Researcher: The target is the crossover junction endodeoxyribonuclease RuvC from Planctomycetota.

Target sequence: MAQEQRILGIDPGLTRTGYGVLHAQDGRTILDEGGVIATTTNDTLADRIHEIATEVKAVINDWKPSVMVIEQVFSLGKNPKSAILMAHVRGALLALARQERLRVVHYKPTQIKKLLTGSGRANKEQMQLVVKAELGLTEVPRPHDVADALAIALCHLHTTCADIEAA

Starting minibinder: MRPEPPRWRISSEIASRLRRIFRDGARDAEELEAKLREVLRDRSDESREEALAEIFRAASRGGLVYFETSGRYFFFASERFRRRRRRR

Modelled complex:
């Protein structure tokens, strides 16, 4: 039977992509790894995307998560150039997830905030404190991109227990 | 400016080996130390002992240990090492 033993959370970005791997065990949430993949504007778009996908694939190979949870970056506001660049990264990571046979789930930023804090308007610091508390850590993970990716993964754990809202 | 935590620069190969150690765990602290020493054997004695001390300090307190490869910063949580002490 399919088990969601490990969850890979992704906060996509061309310059900085955050990721986090966690799982639930005995009613507790355990942090396995977090990190940031940084790329440079000196590299081509294709090379930057390749580096991100390569590093995420290594994380998948080592932890063997069953699901990739990724932030939905497109409520399609007023920044089409930024949205297009993020879409390139998202597209590559979605293809990778399916190649590695991971389920893919995504959430809007306001969904993540509301599920974790009770408010869709929580600020970065509030989100970081929730991540720290939920994972039983003595410090907020750094840099903040990691905390963001972990929040995305934690959000999914909350919804799988309740299964109340469509993602 | 927030200060950056200490990070040990390692190769991608060493990072993968560390991931597998942290994923699979160890029976006890002695086995864990032996595995870590073998992965870190090419570092200077001082650098290796600093990394080991930080790993075991984090394990005892639920802290984080940070590593860096080219283009990636990452850390491992120590929660699983505390839990292994309780499986008896």

Modeller: Every structure here, and every verdict on whether binding rises, falls or holds, is computed rather than measured.

Researcher: I'm worried R2D might wreck binding. Should I be?

Modeller: No, predicted binding stays about the same. The binder's loop residue Arg2 only grazes the target's Arg142, and aspartate finds no lasting partner, so reversing this charge seems to matter little. Binder Phe76 also loses its packing on target Trp63, at no evident cost. The parent sequence stays.

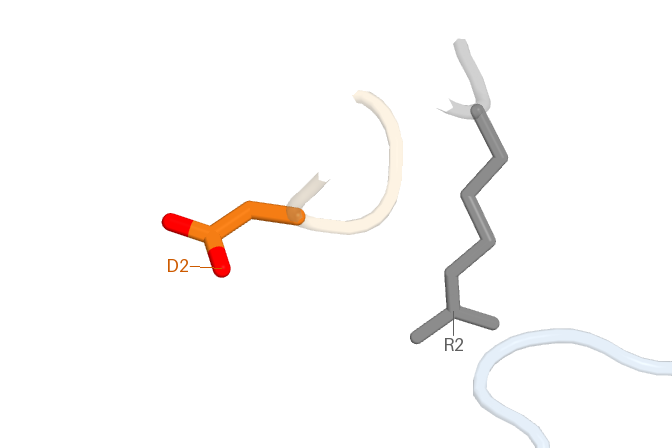
R2D, with no target residue near enough to draw; in the close-ups the old side chain is gray, the new one orange and target residues blue. Here and below, any dashes link polar atoms that lie close in one sampled model; the text counts only contacts that most of the models share.

Researcher: Is the L64R+F74Y mutant a stronger or weaker binder than the parent sequence?

Modeller: Far weaker in the prediction. Leu64, on the binder's first strand, rests against the target's Leu137, Glu139 and Pro141, while Phe74, on the second, skims target Tyr19 and Glu33 through Gly35. The mutant cannot be placed reliably. A charge may be unwelcome beside leucine and proline, but either swap could be responsible.

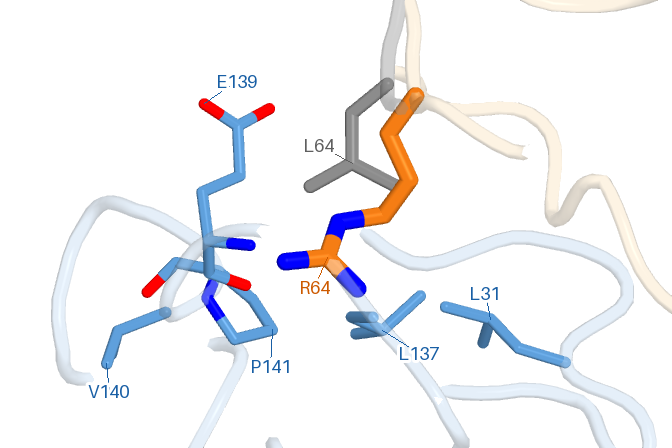
L64R laid onto the earlier pose, near target Leu31, Leu137, Glu139 and Pro141.

Researcher: Does R2H+R83W favour or disfavour binding?

Modeller: Neither, by the calculation. Histidine gives up Arg2's faint touch on target Arg142, and position 83, in the binder's fourth helix, has no steady target contact as arginine or tryptophan. Neither swap is kept.

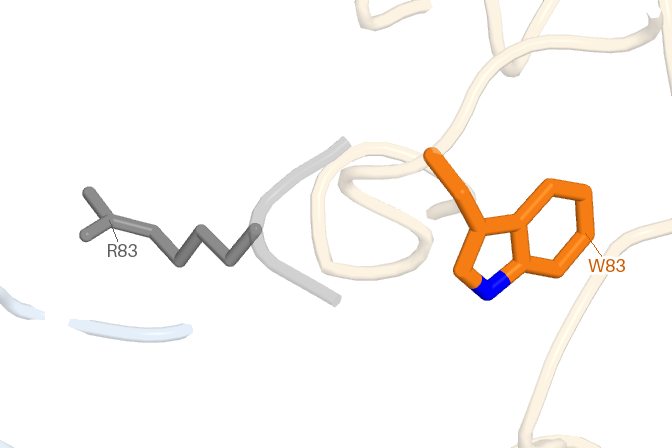
R83W, with no target residue close enough to show.

Researcher: Should I worry that R2S will hurt binding?

Modeller: No, it is expected to leave binding alone. Serine, like aspartate and histidine there, holds no target residue. Elsewhere, binder Phe76 leaves target Trp63, and binder Arg80 loses both its salt bridge to target Asp32 and its closeness to the like-charged target Arg6. We stay with the parent sequence.

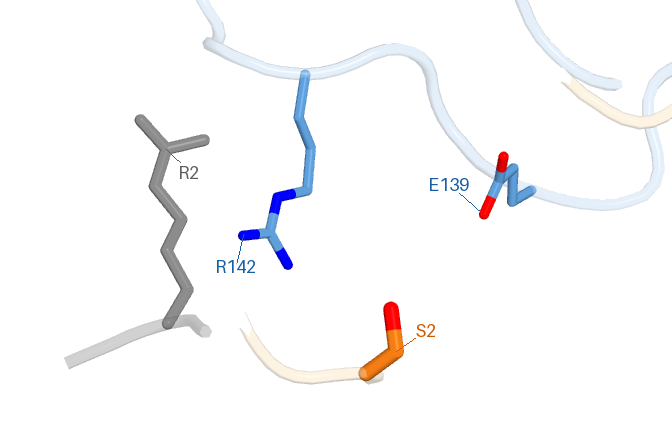
R2S, with target Glu139 and Arg142.

Researcher: Is R20N+F75Y stronger or weaker than the parent sequence?

Modeller: Much weaker, as modelled, with no trustworthy bound arrangement. Arg20, on the binder's first helix, forms a salt bridge with target Asp62, which neutral asparagine cannot do. Binder Phe75 sits against target Leu31, Gly34, Pro141 and Val146, a nonpolar patch where tyrosine's hydroxyl might lack a partner. This mutant cannot separate those explanations.

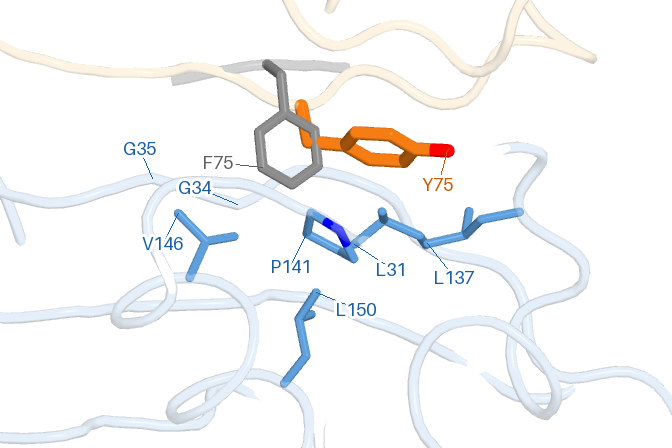
F75Y among target Leu31, Gly34, Pro141 and Val146.

Researcher: Comment on whether R23H+Y73Q favours binding.

Modeller: It is predicted to disfavour it. Arg23, on the binder's first helix, hydrogen-bonds to the backbone of target Asp62 and leans on Trp63, though it lies near the target's positive Lys64. Histidine keeps the Trp63 contact but bonds to target Arg6 instead. On the binder's second strand, Gln73 retains tyrosine's backbone hydrogen bond with target Val36. The cost could come from the shorter reach at 23, the missing ring at 73, or both.

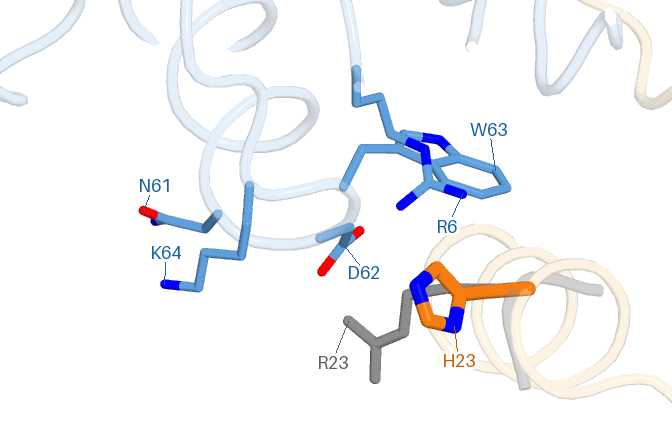
R23H beside target Arg6, Asp62, Trp63 and Lys64.

Researcher: Could G62L wreck binding?

Modeller: Yes, predicted binding falls sharply. The binder's Gly62 lies in a loop that brushes target Gly136, Leu137 and Thr138, and with leucine no dependable pose emerges. The loop may need a backbone shape that glycine adopts easily, or it may lack room for a side chain.

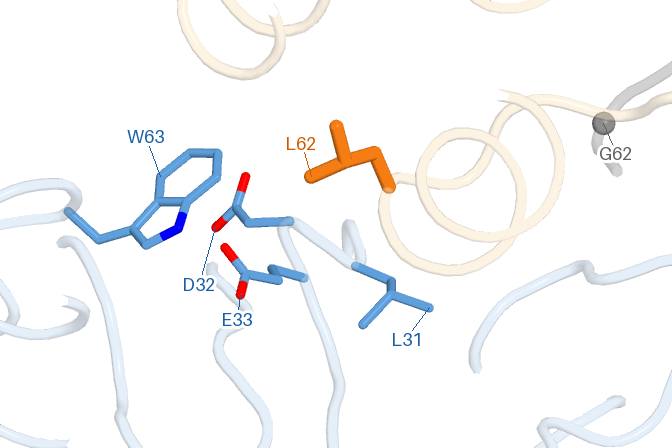
G62L laid onto the earlier pose, with target Leu31, Asp32, Glu33 and Trp63.

Researcher: Is the R72V mutant a stronger or weaker binder?

Modeller: Stronger, the prediction says, so it becomes the parent sequence. Arg72, on the binder's second strand, lies against target Tyr19 and Ile37 and forms a salt bridge with Glu55. Valine gives up the bridge and the Tyr19 contact but packs against Ile37 and Glu55. Binder Phe74 now settles on target Glu33, and binder Arg80 hydrogen-bonds to target His23. Valine's compact, branched shape suits strands, and may steady this one where it pairs with the target's.

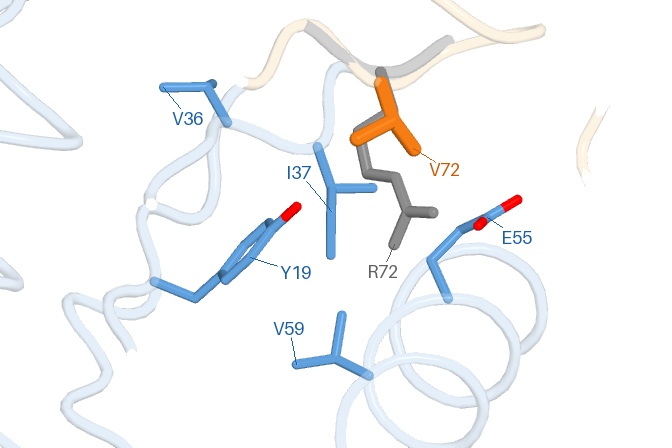
R72V with target Tyr19, Ile37 and Glu55.

Researcher: Does V72Y+F74W help or hinder binding?

Modeller: It hinders it greatly in the model. Binder Tyr72 touches target Tyr19 and Ile37 but loses valine's contact with Glu55, and Trp74 only skims target Glu33, where phenylalanine packs. The binder's Phe76 also leaves target Trp63, and its Arg80 leaves target His23. Larger rings may keep the strand from seating, though neither swap can be blamed alone.

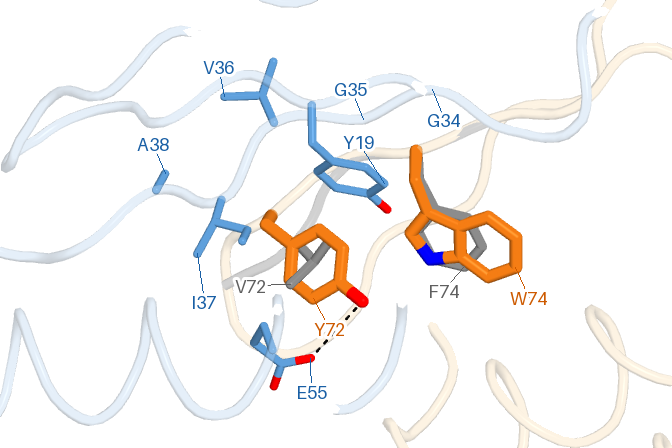
V72Y+F74W against target Tyr19, Gly34, Ile37 and Glu55.

Researcher: I'm worried G71K might spoil binding. Should I be?

Modeller: No, it is predicted to enhance it. Gly71, in the loop just before the binder's second strand, offers only a backbone hydrogen bond with target Ala38. Lysine keeps that bond, lies along Glu51 and Glu55 on a target helix, and forms a salt bridge with Glu51. Binder Val72 gains contact with target Tyr19, while the link from binder Arg80 to target His23 goes. A long, positive side chain plausibly suits this acidic spot, and the swap joins R72V in the parent sequence.

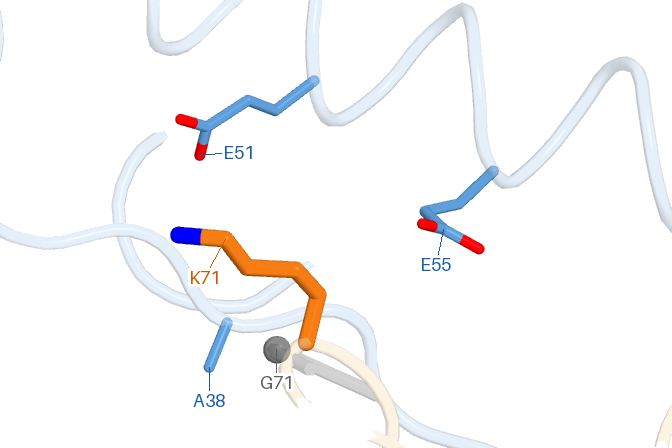
G71K with target Ala38, Glu51 and Glu55.

Researcher: Is F75A stronger or weaker than that parent sequence?

Modeller: Weaker, by prediction. Binder Phe75 fills the space among target Leu31, Gly34, Pro141 and Val146, and its backbone hydrogen-bonds with Gly34. Alanine loses all of that and merely grazes target Leu31, Asp32 and Glu33. The ring probably anchors the strand in register, so phenylalanine stays.

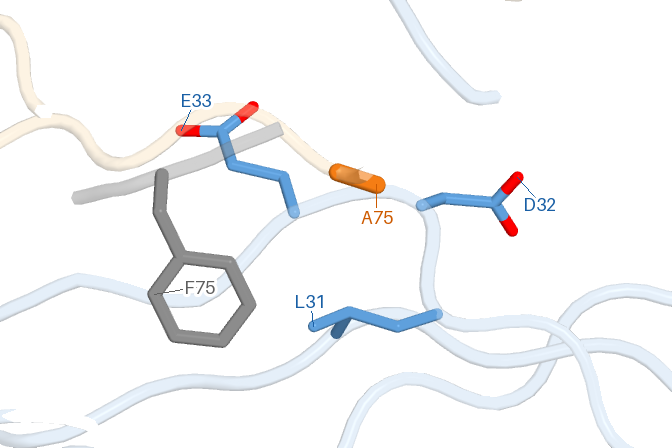
F75A with target Leu31, Asp32 and Glu33.

Researcher: Comment on whether R83A favours or disfavours binding.

Modeller: It disfavours computed binding. Neither arginine nor alanine at this position in the binder's fourth helix touches the target steadily, and tryptophan is tolerated there alongside R2H. The contacts don't explain the drop.

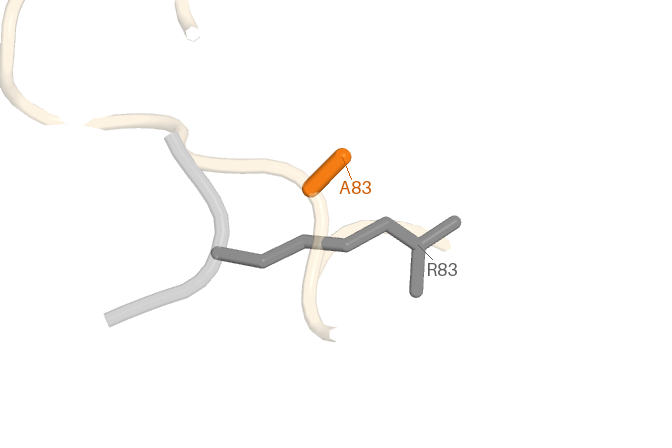
R83A, with no target residue within drawing range.

Researcher: Is there reason to fear A77D?

Modeller: Yes, binding is predicted to worsen. Ala77, on the binder's second strand, rests on target Leu31. Aspartate keeps that contact, and binder Leu64 gains packing and a backbone hydrogen bond with target Glu139, but that isn't enough. The likely trouble is a carboxylate pressed against a leucine, with the target's acidic Asp32 nearby.

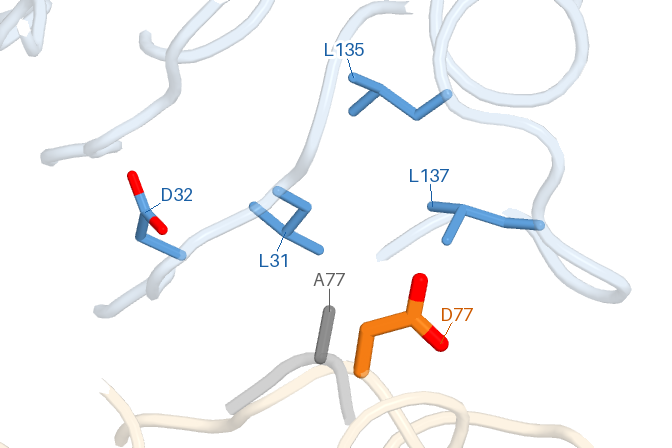
A77D near target Leu31, Asp32, Leu135 and Leu137.

Researcher: Is V72K a stronger or weaker binder than the parent sequence?

Modeller: Far weaker, as computed. Binder Val72 nestles against target Tyr19, Ile37 and Glu55, whereas lysine only brushes Val36 and does not recover arginine's salt bridge. Since valine also outdoes arginine, close nonpolar packing seems to count for more here than positive charge.

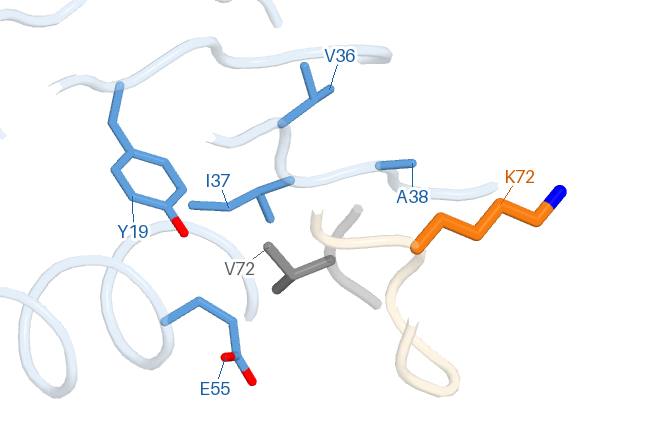
V72K with target Tyr19, Val36, Ile37 and Glu55.

Researcher: Does F74E favour binding or disfavour it?

Modeller: It strongly disfavours it in the prediction, leaving no credible placement on the target. Binder Phe74 lies on target Glu33, so glutamate would put like charges together and remove a ring that may support the strand. The mutants carrying tyrosine or tryptophan here also fare badly, though each has a second swap.

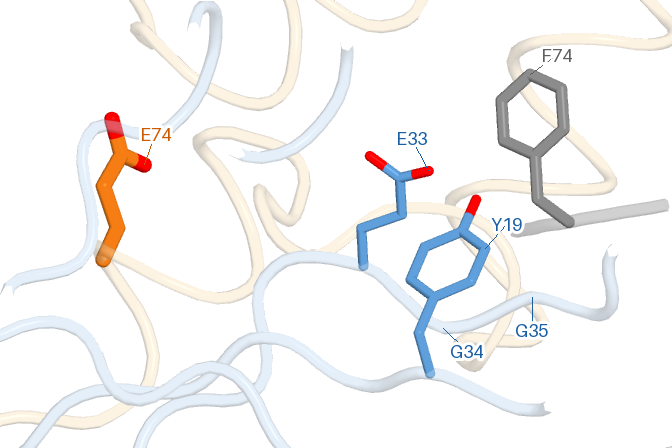
F74E laid onto the earlier pose, by target Tyr19, Glu33, Gly34 and Gly35.

Researcher: I'm worried about R20M. Should I be?

Modeller: Yes, expected binding drops. Binder Arg20 forms a salt bridge with target Asp62, while methionine, long but uncharged, makes no lasting contact. With this swap made alone, the charge pair looks worth keeping, which also fits the result for R20N+F75Y.

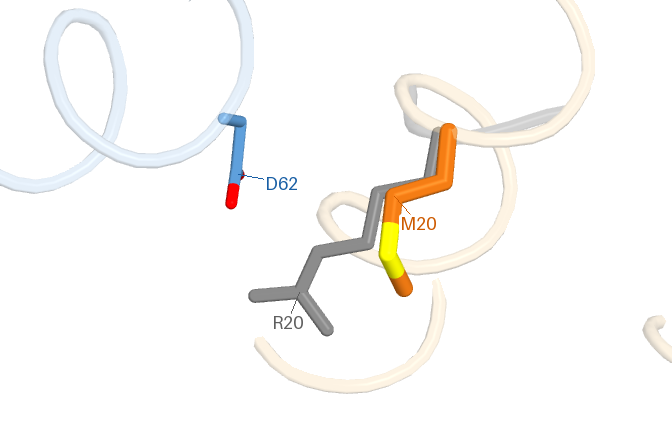
R20M with target Asp62.

Researcher: Is the Y73W mutant stronger or weaker?

Modeller: Weaker in the model. In the parent sequence, binder Tyr73 makes its backbone hydrogen bond with target Val36 and rests on target Pro143. Tryptophan keeps the bond but loses the proline. Glutamine keeps that bond too, in another weaker mutant, which suggests that the side chain's fit matters as well as the strand pairing.

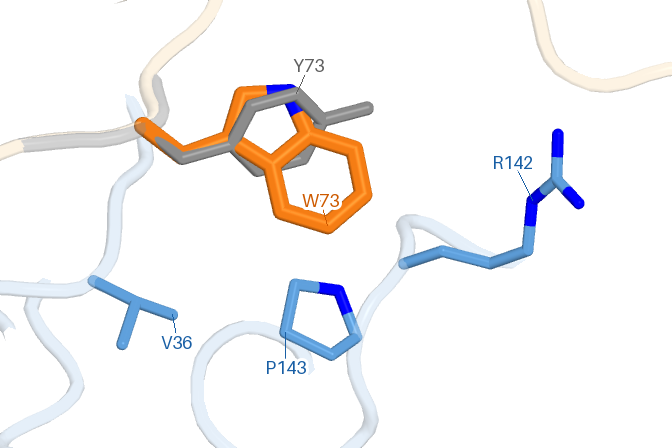
Y73W with target Val36, Arg142 and Pro143.

Researcher: Comment on whether R80S+R82K favours or disfavours binding.

Modeller: It favours predicted binding, and both swaps are kept. Arg80, in the binder's fourth helix, forms a salt bridge with target Asp32 but sits close to the positive target Arg6. Serine sheds both interactions and only grazes Asp32. Binder position 82 has no steady contact as arginine or lysine. Meanwhile, binder Tyr66 gains packing on target Arg142, and binder Glu79 on target Ile30. Relief of repulsion may let the helix settle, but neither swap can claim the gain alone.

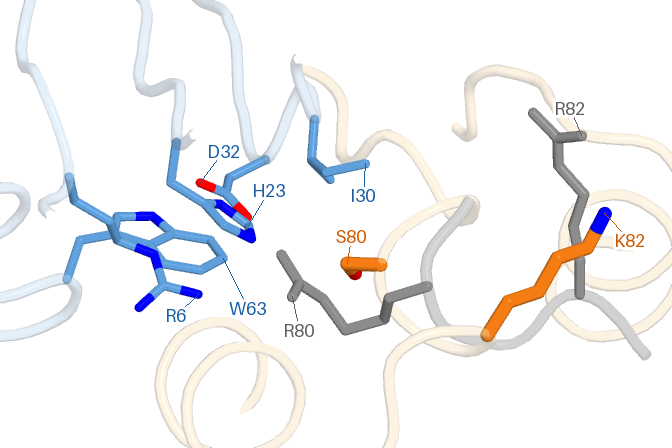
R80S+R82K with target Arg6, Ile30 and Asp32.

Researcher: Which design comes out best overall?

Modeller: The one carrying G71K+R72V+R80S+R82K. It is predicted to bind far better than the starting design, and its interface is modelled with confidence.

Final sequence: MRPEPPRWRISSEIASRLRRIFRDGARDAEELEAKLREVLRDRSDESREEALAEIFRAASRGGLVYFETSKVYFFFASESFKRRRRRR

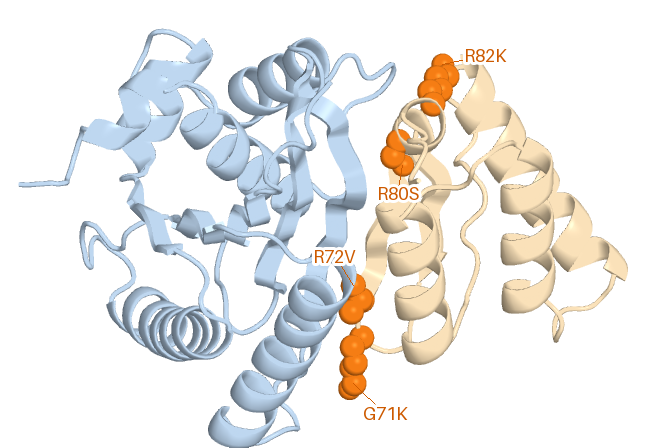
The whole final complex, with the target pale blue, the binder pale orange and side chains that differ from the start as orange spheres.

Researcher: What does this target want from a binder?

Modeller: The predictions favour a strand that pairs with the target's, with binder positions 71, 73, 75 and 77 making backbone hydrogen bonds to target Ala38, Val36, Gly34 and Asp32. Along it, they favour lysine at 71 for target Glu51, compact valine at 72 against Ile37, tyrosine at 73 on Pro143, phenylalanine at 74 on Glu33, phenylalanine at 75 among Leu31, Pro141 and Val146, and small, uncharged alanine at 77 on Leu31.

The binder's first helix supplies the other main contact, with Ser16, Arg19, Arg20 and Arg23 gathered around target Asp62 and Trp63, although only Arg20 is tested alone. Binder Leu64 and Tyr66 meet target Pro141 and Arg142. Serine at 80 and lysine at 82 are favoured as a pair, while position 2 tolerates varied side chains.

The predictions argue against acids at binder positions 74 and 77, lysine at 72, bigger rings along the strand, shrinking Phe75, removing Arg20's charge, leucine in place of Gly62 and, for reasons the contacts don't show, alanine at 83.